A surface crowded with charged side chains poses an awkward problem: each charge that a binder covers loses some of its water, and there is little hydrocarbon to bury in return. This site, on an acyl-CoA thioesterase from Burkholderiales, was of that kind, with an isoleucine and a methionine set among acidic, basic and small polar residues. The binder was a nanobody. All structures and changes in binding described here were computed, and none was measured.

Target sequence: MFVKDKIIRFQHCDPAGIVFYPHYFVLMHELVEDWFTEGIGQSYAQFVKQHGMGLPMVKVECEFLTPNSIGDVISLGLSVKRIGGSSIVLHVRGTARGRESLRSTLTVVHASLRDLRPVRVPDELRSAMARFMES

Starting nanobody: QVQLQESGGGLVQAGGSLRLSCAASGTISRPDLMGWYRQAPGKEREFVATILSSGYADYADSVKGRFTISRDNAKNTVYLQMNSLKPEDTAVYYCAVILDDDDAYAYWGQGTQVTVSS

Folding the sequences together gives this model.
């Protein structure tokens, strides 16, 4: 499992100091990019800029379980559920203060940004993703 | 539906060798990814080695040069040759298989215990 801690800041919150839900999706997208760069070990920026490839999100399911407040540290864990030809299904779990904040399933597609067509995940990348398979 | 039969675990002294096997059956789809993961008591499950149907193999840094993964595509069987075993290799070893189909769901074995005594 790939893990990143995030601090909930003023910018993430509504006037009551509770996270406004769209910011969770930004945090999860950052987690996917960090996983690609730090977990898989390929620069996501170079993947996009030099190779013209991306991981566009095609489906998100998210359960918001426990609200998070300003100042919380949320621990975001990412694991791989499925590795298809070009599609990858990810599980994300967020925890703060010993409680589960969210559960999410993300479907991303390995795709050319030039024409937005799916491209088969090459063997090296497929094997690297498999390092994070959930049990 | 998919059944995984693991074998080859056991007790061995440090510096010794073991060979793990895992045969996949009960499916009409061919395995694409086959591999081994391990879990020591009180620790999270960790990647050990995988091999694709193409023969592309990948290893955790902690096992490179000591472990060799191979497969027999005709028998849908994956092998892990474990040499120069260390006490830190002690864990339950799980076989994992991803079929070459649209679902691409991972199937897990029940695990086999490997114990390396000093």

Residues are numbered sequentially along each chain, not by an antibody scheme. At the start, the nanobody's CDR2 lay against the target's helical stretch from Asp123 to Arg131, while CDR3 met the target's Arg82, Ile83 and Met133. Framework residues added contacts between the target's Ala130 and Ser135.

## Mutant 1: Leu52→Arg

In this binder, Leu52→Arg sharply reduced predicted binding. The CDR2 leucine had rested against the target's Asp123 and Arg126, and the mutant could not be placed reliably on the target. Arginine might have paired with Asp123, but its length and the like charge of Arg126 probably outweighed that. Leucine stayed.

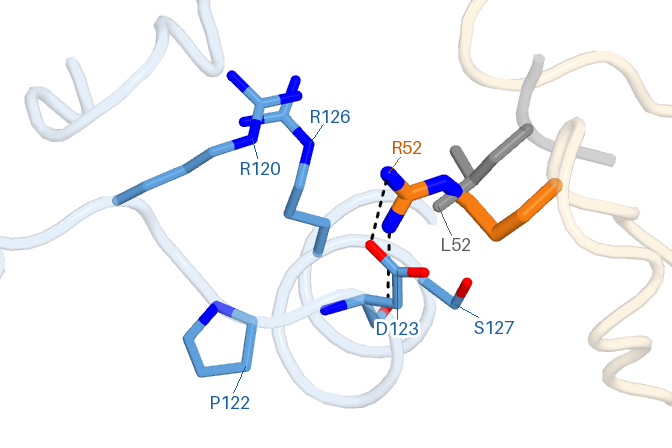
Leu52→Arg near the target's Arg120, Asp123 and Arg126, with the old side chain gray, the new one orange and target residues blue. Dashes in these pictures mark polar contacts in a single prediction; the discussion ignores those that don't recur across predictions.

## Mutant 2: Ser54→Leu

Ser54→Leu seemed to hurt modelled binding badly. This CDR2 serine had made a hydrogen bond to the target's Asp123, and no dependable complex emerged with leucine. The likely cost was replacing a carboxylate's polar partner with bulky hydrocarbon.

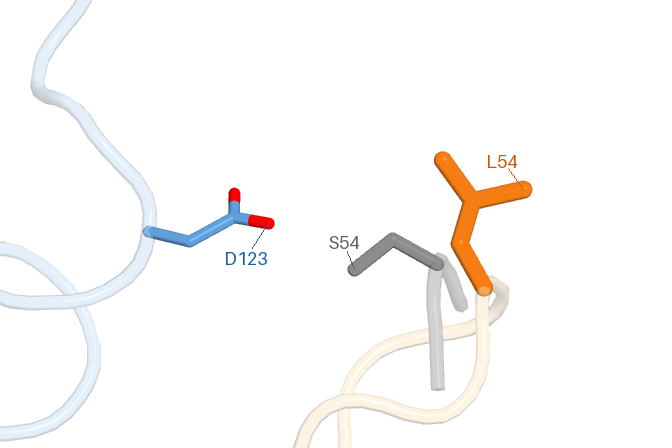
Ser54→Leu beside the target's Asp123, with the mutant laid onto the earlier design's pose.

## Mutant 3: Asp58→Asn

Consider Asp58→Asn, which was predicted to worsen binding greatly. The CDR2 aspartate had touched the target's Ser127 and formed a salt bridge with its Arg131; with asparagine, the binder's placement became uncertain. Because asparagine preserves the size while removing the charge, the result pointed to the salt bridge as the important feature.

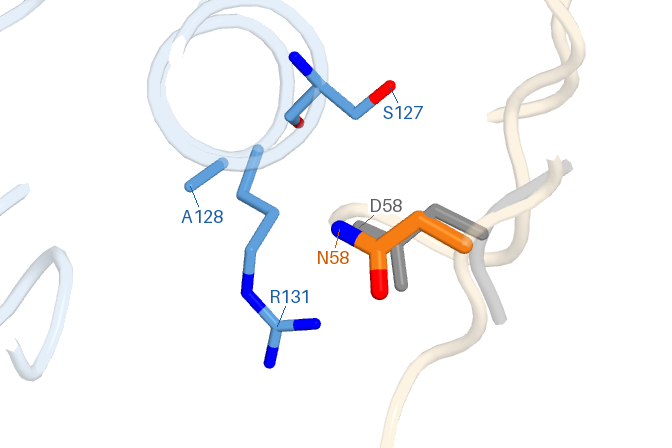
Asp58→Asn with the target's Ser127, Ala128 and Arg131.

## Mutant 4: Ile98→Tyr

For Ile98→Tyr, the computed consequence was much weaker binding. The CDR3 isoleucine had nestled against the target's hydrophobic pair, Ile83 and Met133. The mutant gave no trustworthy structure to inspect, but a long, rigid ring with a polar tip may have fitted that space poorly.

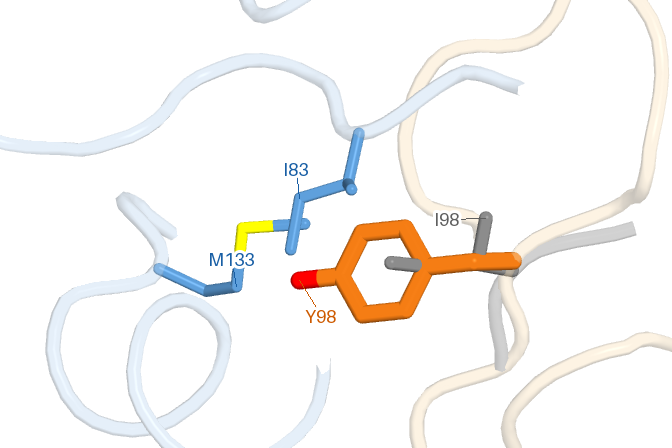
Ile98→Tyr with the target's Ile83 and Met133.

## Mutant 5: Ile98→Val

In this binder, Ile98→Val did not appreciably alter predicted binding. One carbon shorter, valine only grazed the target's Ile83 and Met133, but the binder's Ala106 and Trp108 both settled against that methionine, perhaps making up the difference. The starting nanobody remained the best design so far.

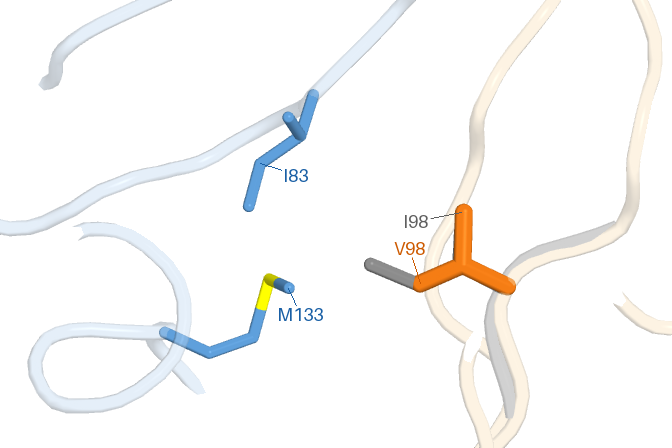
Ile98→Val with the target's Ile83 and Met133.

## Mutant 6: Ala106→Pro

Ala106→Pro seemed to help binding in the prediction. The CDR3 alanine had scarcely reached the target's Lys81 and Met133, whereas proline sat against Met133. The binder's Trp108 also gained contact with the methionine, while its Tyr105 drew away from the target's Arg82. Proline plausibly supplied extra nonpolar surface and stiffened the loop. This mutant became the best design so far.

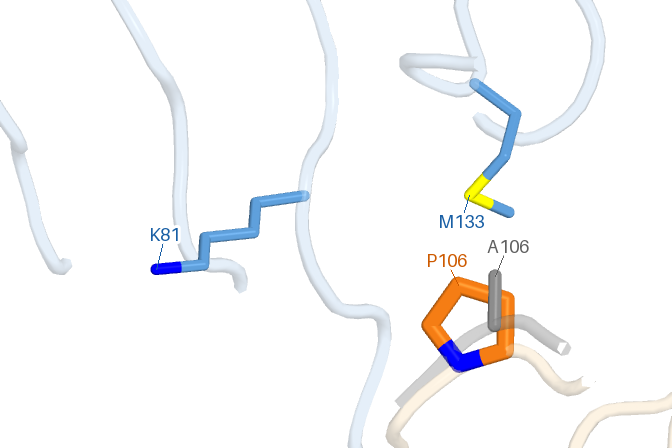
Ala106→Pro with the target's Lys81 and Met133.

## Mutant 7: Tyr105→Lys

Consider Tyr105→Lys, which improved computed binding. In the Pro106 design, this CDR3 tyrosine only brushed the target's Arg82, and lysine lay against it. Two positive residues make an unexpected pair, but their hydrocarbon stems can touch while the charged ends point apart, which may have happened here. Lys105 was carried forward with Pro106.

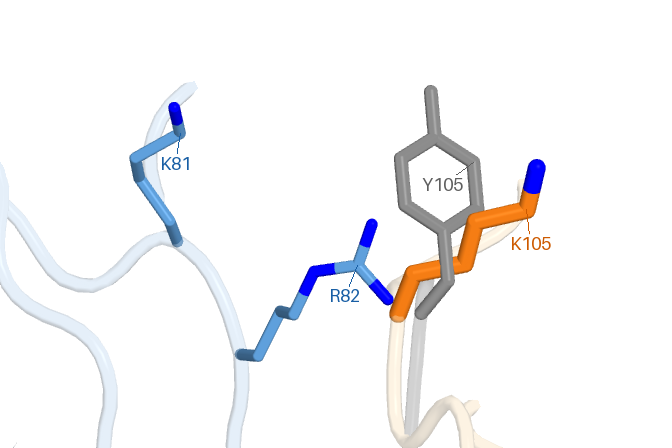
Tyr105→Lys with the target's Lys81 and Arg82.

## Mutant 8: Ile98→Pro

With Ile98→Pro, the predicted consequence was that binding worsened drastically. Isoleucine had still been covering the target's Ile83 and Met133, and the proline mutant found no convincing bound arrangement. Proline lacks a backbone NH and restricts the chain's angles, so it may have distorted the base of CDR3 as well as shortening the side chain's reach.

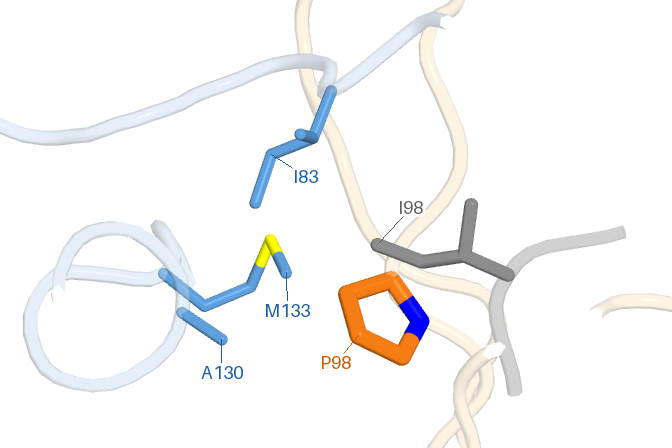
Ile98→Pro, laid onto the earlier design's pose, with the target's Ile83, Ala130 and Met133.

## Mutant 9: Ile98→Phe

In this binder, Ile98→Phe greatly reduced modelled binding. Phenylalanine kept contact with the target's Met133 but lost Ile83. Elsewhere, the binder's Tyr56 and Asp58 came off the target's Asp123 and Ser127, respectively, and a backbone hydrogen bond from the binder's Asp103 to the target's Arg82 disappeared. The ring apparently shifted the wider interface, suggesting that tyrosine's trouble had also been its bulk.

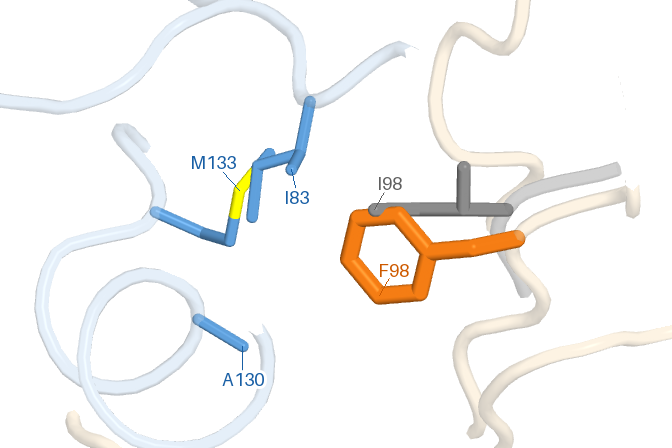
Ile98→Phe with the target's Ile83, Ala130 and Met133.

## Mutant 10: Tyr56→His

Tyr56→His seemed not to matter for predicted binding. The CDR2 tyrosine had lain across the target's Asp123, Glu124 and Ser127. Histidine kept Asp123, gave up Glu124 and made a hydrogen bond to Ser127, apparently an even trade of surface for a polar interaction. Tyrosine was retained.

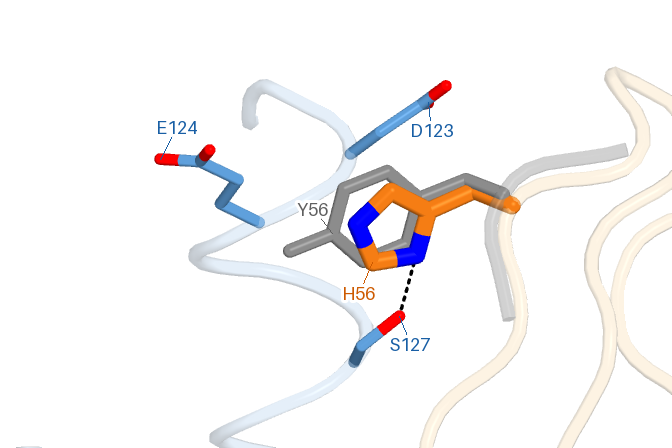
Tyr56→His with the target's Asp123, Glu124 and Ser127.

## Mutant 11: Tyr56→Trp

Consider Tyr56→Trp, which was computed to weaken binding. Tryptophan still covered the target's Asp123 and Glu124 but no longer met Ser127. Since tyrosine and histidine both engaged that serine, reaching it may have mattered more than offering a larger ring.

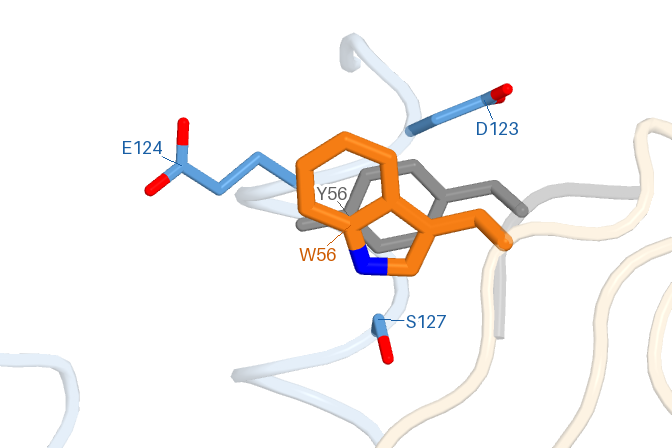
Tyr56→Trp with the target's Asp123, Glu124 and Ser127.

## Mutant 12: Asp32→Tyr

For Asp32→Tyr, the consequence was a steep fall in predicted binding. In the best design so far, this CDR1 aspartate formed salt bridges with the target's Arg120 and Arg126. With tyrosine, the binding mode was unresolved, probably because a large neutral ring could not replace the negative charge shared by those arginines.

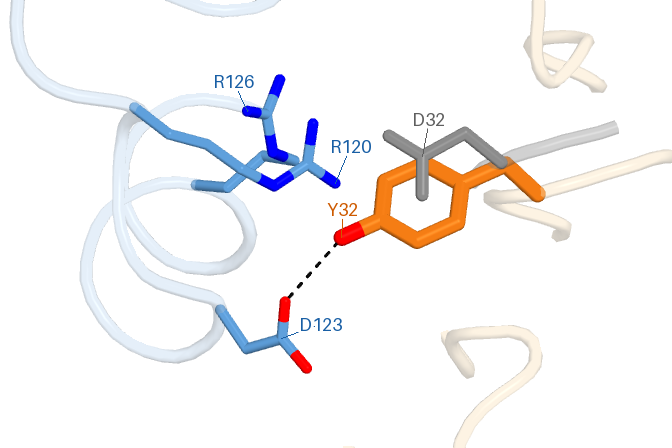
Asp32→Tyr with the target's Arg120, Asp123 and Arg126.

## Mutant 13: Ala104→Gly

In this binder, Ala104→Gly boosted predicted binding. The CDR3 alanine had both leaned on the target's Ile83 and made a backbone-to-backbone hydrogen bond with it. Glycine kept only the hydrogen bond, and the binder's Asp103 lost its backbone hydrogen bond to the target's Arg82. These losses did not explain the gain, though removing the methyl may have let the loop sit with less strain. Gly104 joined Lys105 and Pro106 in the best design so far.

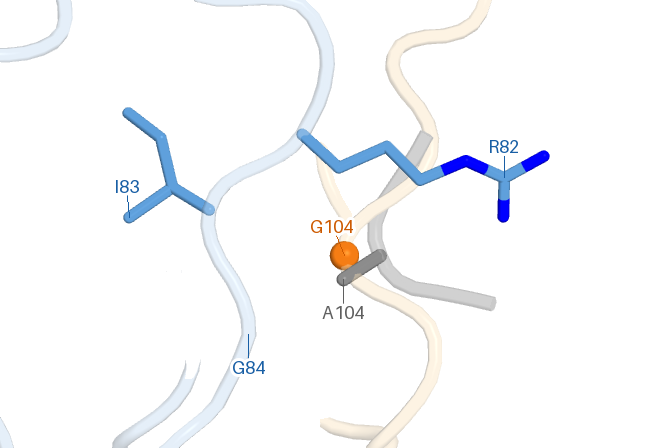
Ala104→Gly with the target's Arg82, Ile83 and Gly84.

## Mutant 14: Gly104→Arg

Gly104→Arg seemed to hurt computed binding severely. Glycine had bonded directly to the backbone of the target's Ile83, and with arginine no credible complex was obtained. So close an approach probably left little room for a long side chain, especially a positive one near the target's Arg82 and Arg126.

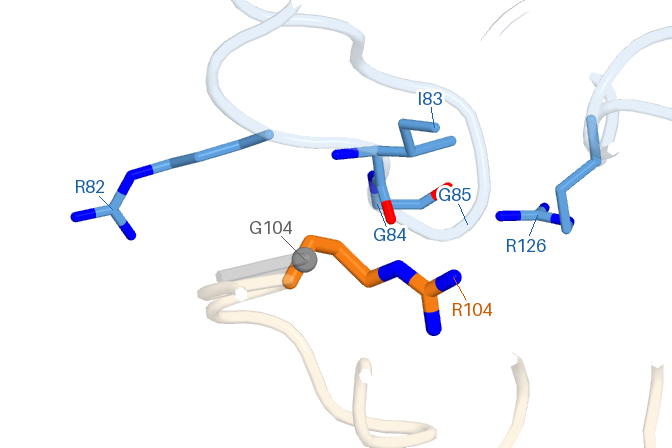
Gly104→Arg, laid onto the earlier design's pose, with the target's Arg82, Ile83, Gly84, Gly85 and Arg126.

## Mutant 15: Asp101→Gly

Consider Asp101→Gly, which worsened modelled binding. Both residues at this CDR3 position made only glancing contact with the target's Gly84 and Gly85, so the contacts offered no explanation. Glycine may have loosened the loop or removed a charge that suited the nearby basic surface. Aspartate stayed.

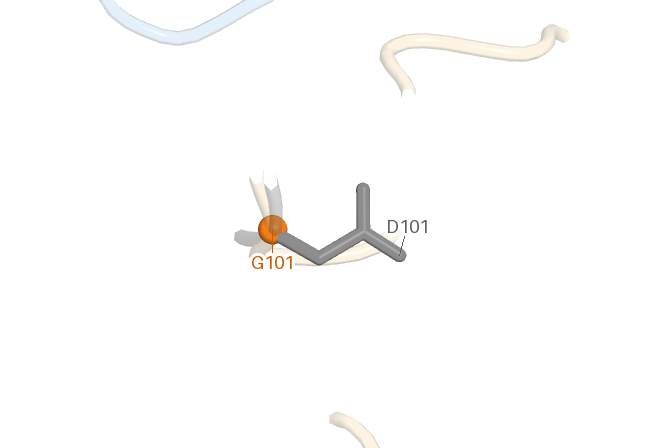
Asp101→Gly, with no target residue close enough to be drawn.

## The final design and what the predictions favored

The best design overall was mutant 13, carrying Ala104→Gly + Tyr105→Lys + Ala106→Pro, and it was predicted to bind far better than the starting nanobody.

Final sequence: QVQLQESGGGLVQAGGSLRLSCAASGTISRPDLMGWYRQAPGKEREFVATILSSGYADYADSVKGRFTISRDNAKNTVYLQMNSLKPEDTAVYYCAVILDDDDGKPYWGQGTQVTVSS

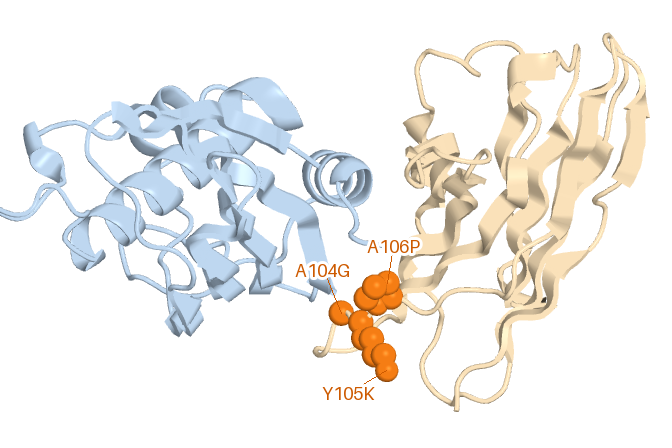
The whole final complex, with the target pale blue, the binder pale orange and the side chains that differ from the start as orange spheres.

In this confidently modelled complex, the binder answered the target's arginines with aspartates: Asp32 paired with Arg120 and Arg126, Asp58 with Arg131, and Asp103, which was never varied, with Arg82. Along the target's helix, the predictions favored leucine at binder position 52, a small hydrogen-bonding side chain at 54, and tyrosine or histidine at 56 to reach the target's Ser127.

Over the target's Ile83 and Met133, they favored a branched aliphatic residue, isoleucine or valine, at binder position 98 and proline at 106, with the framework's Tyr37 and Trp108 also surrounding the methionine. Glycine did best at binder position 104, where the two backbones met. Lysine was preferred to tyrosine at 105, although it was not among the final complex's main contacts and its role remained uncertain.

The predictions argued against neutralizing the binder's Asp32 or Asp58, replacing its Asp101 with glycine, or putting arginine at 52 or 104, leucine at 54, tryptophan at 56, or an aromatic ring or proline at 98. Overall, they favored acidic partners for the target's arginines and compact side chains wherever the fit was already close.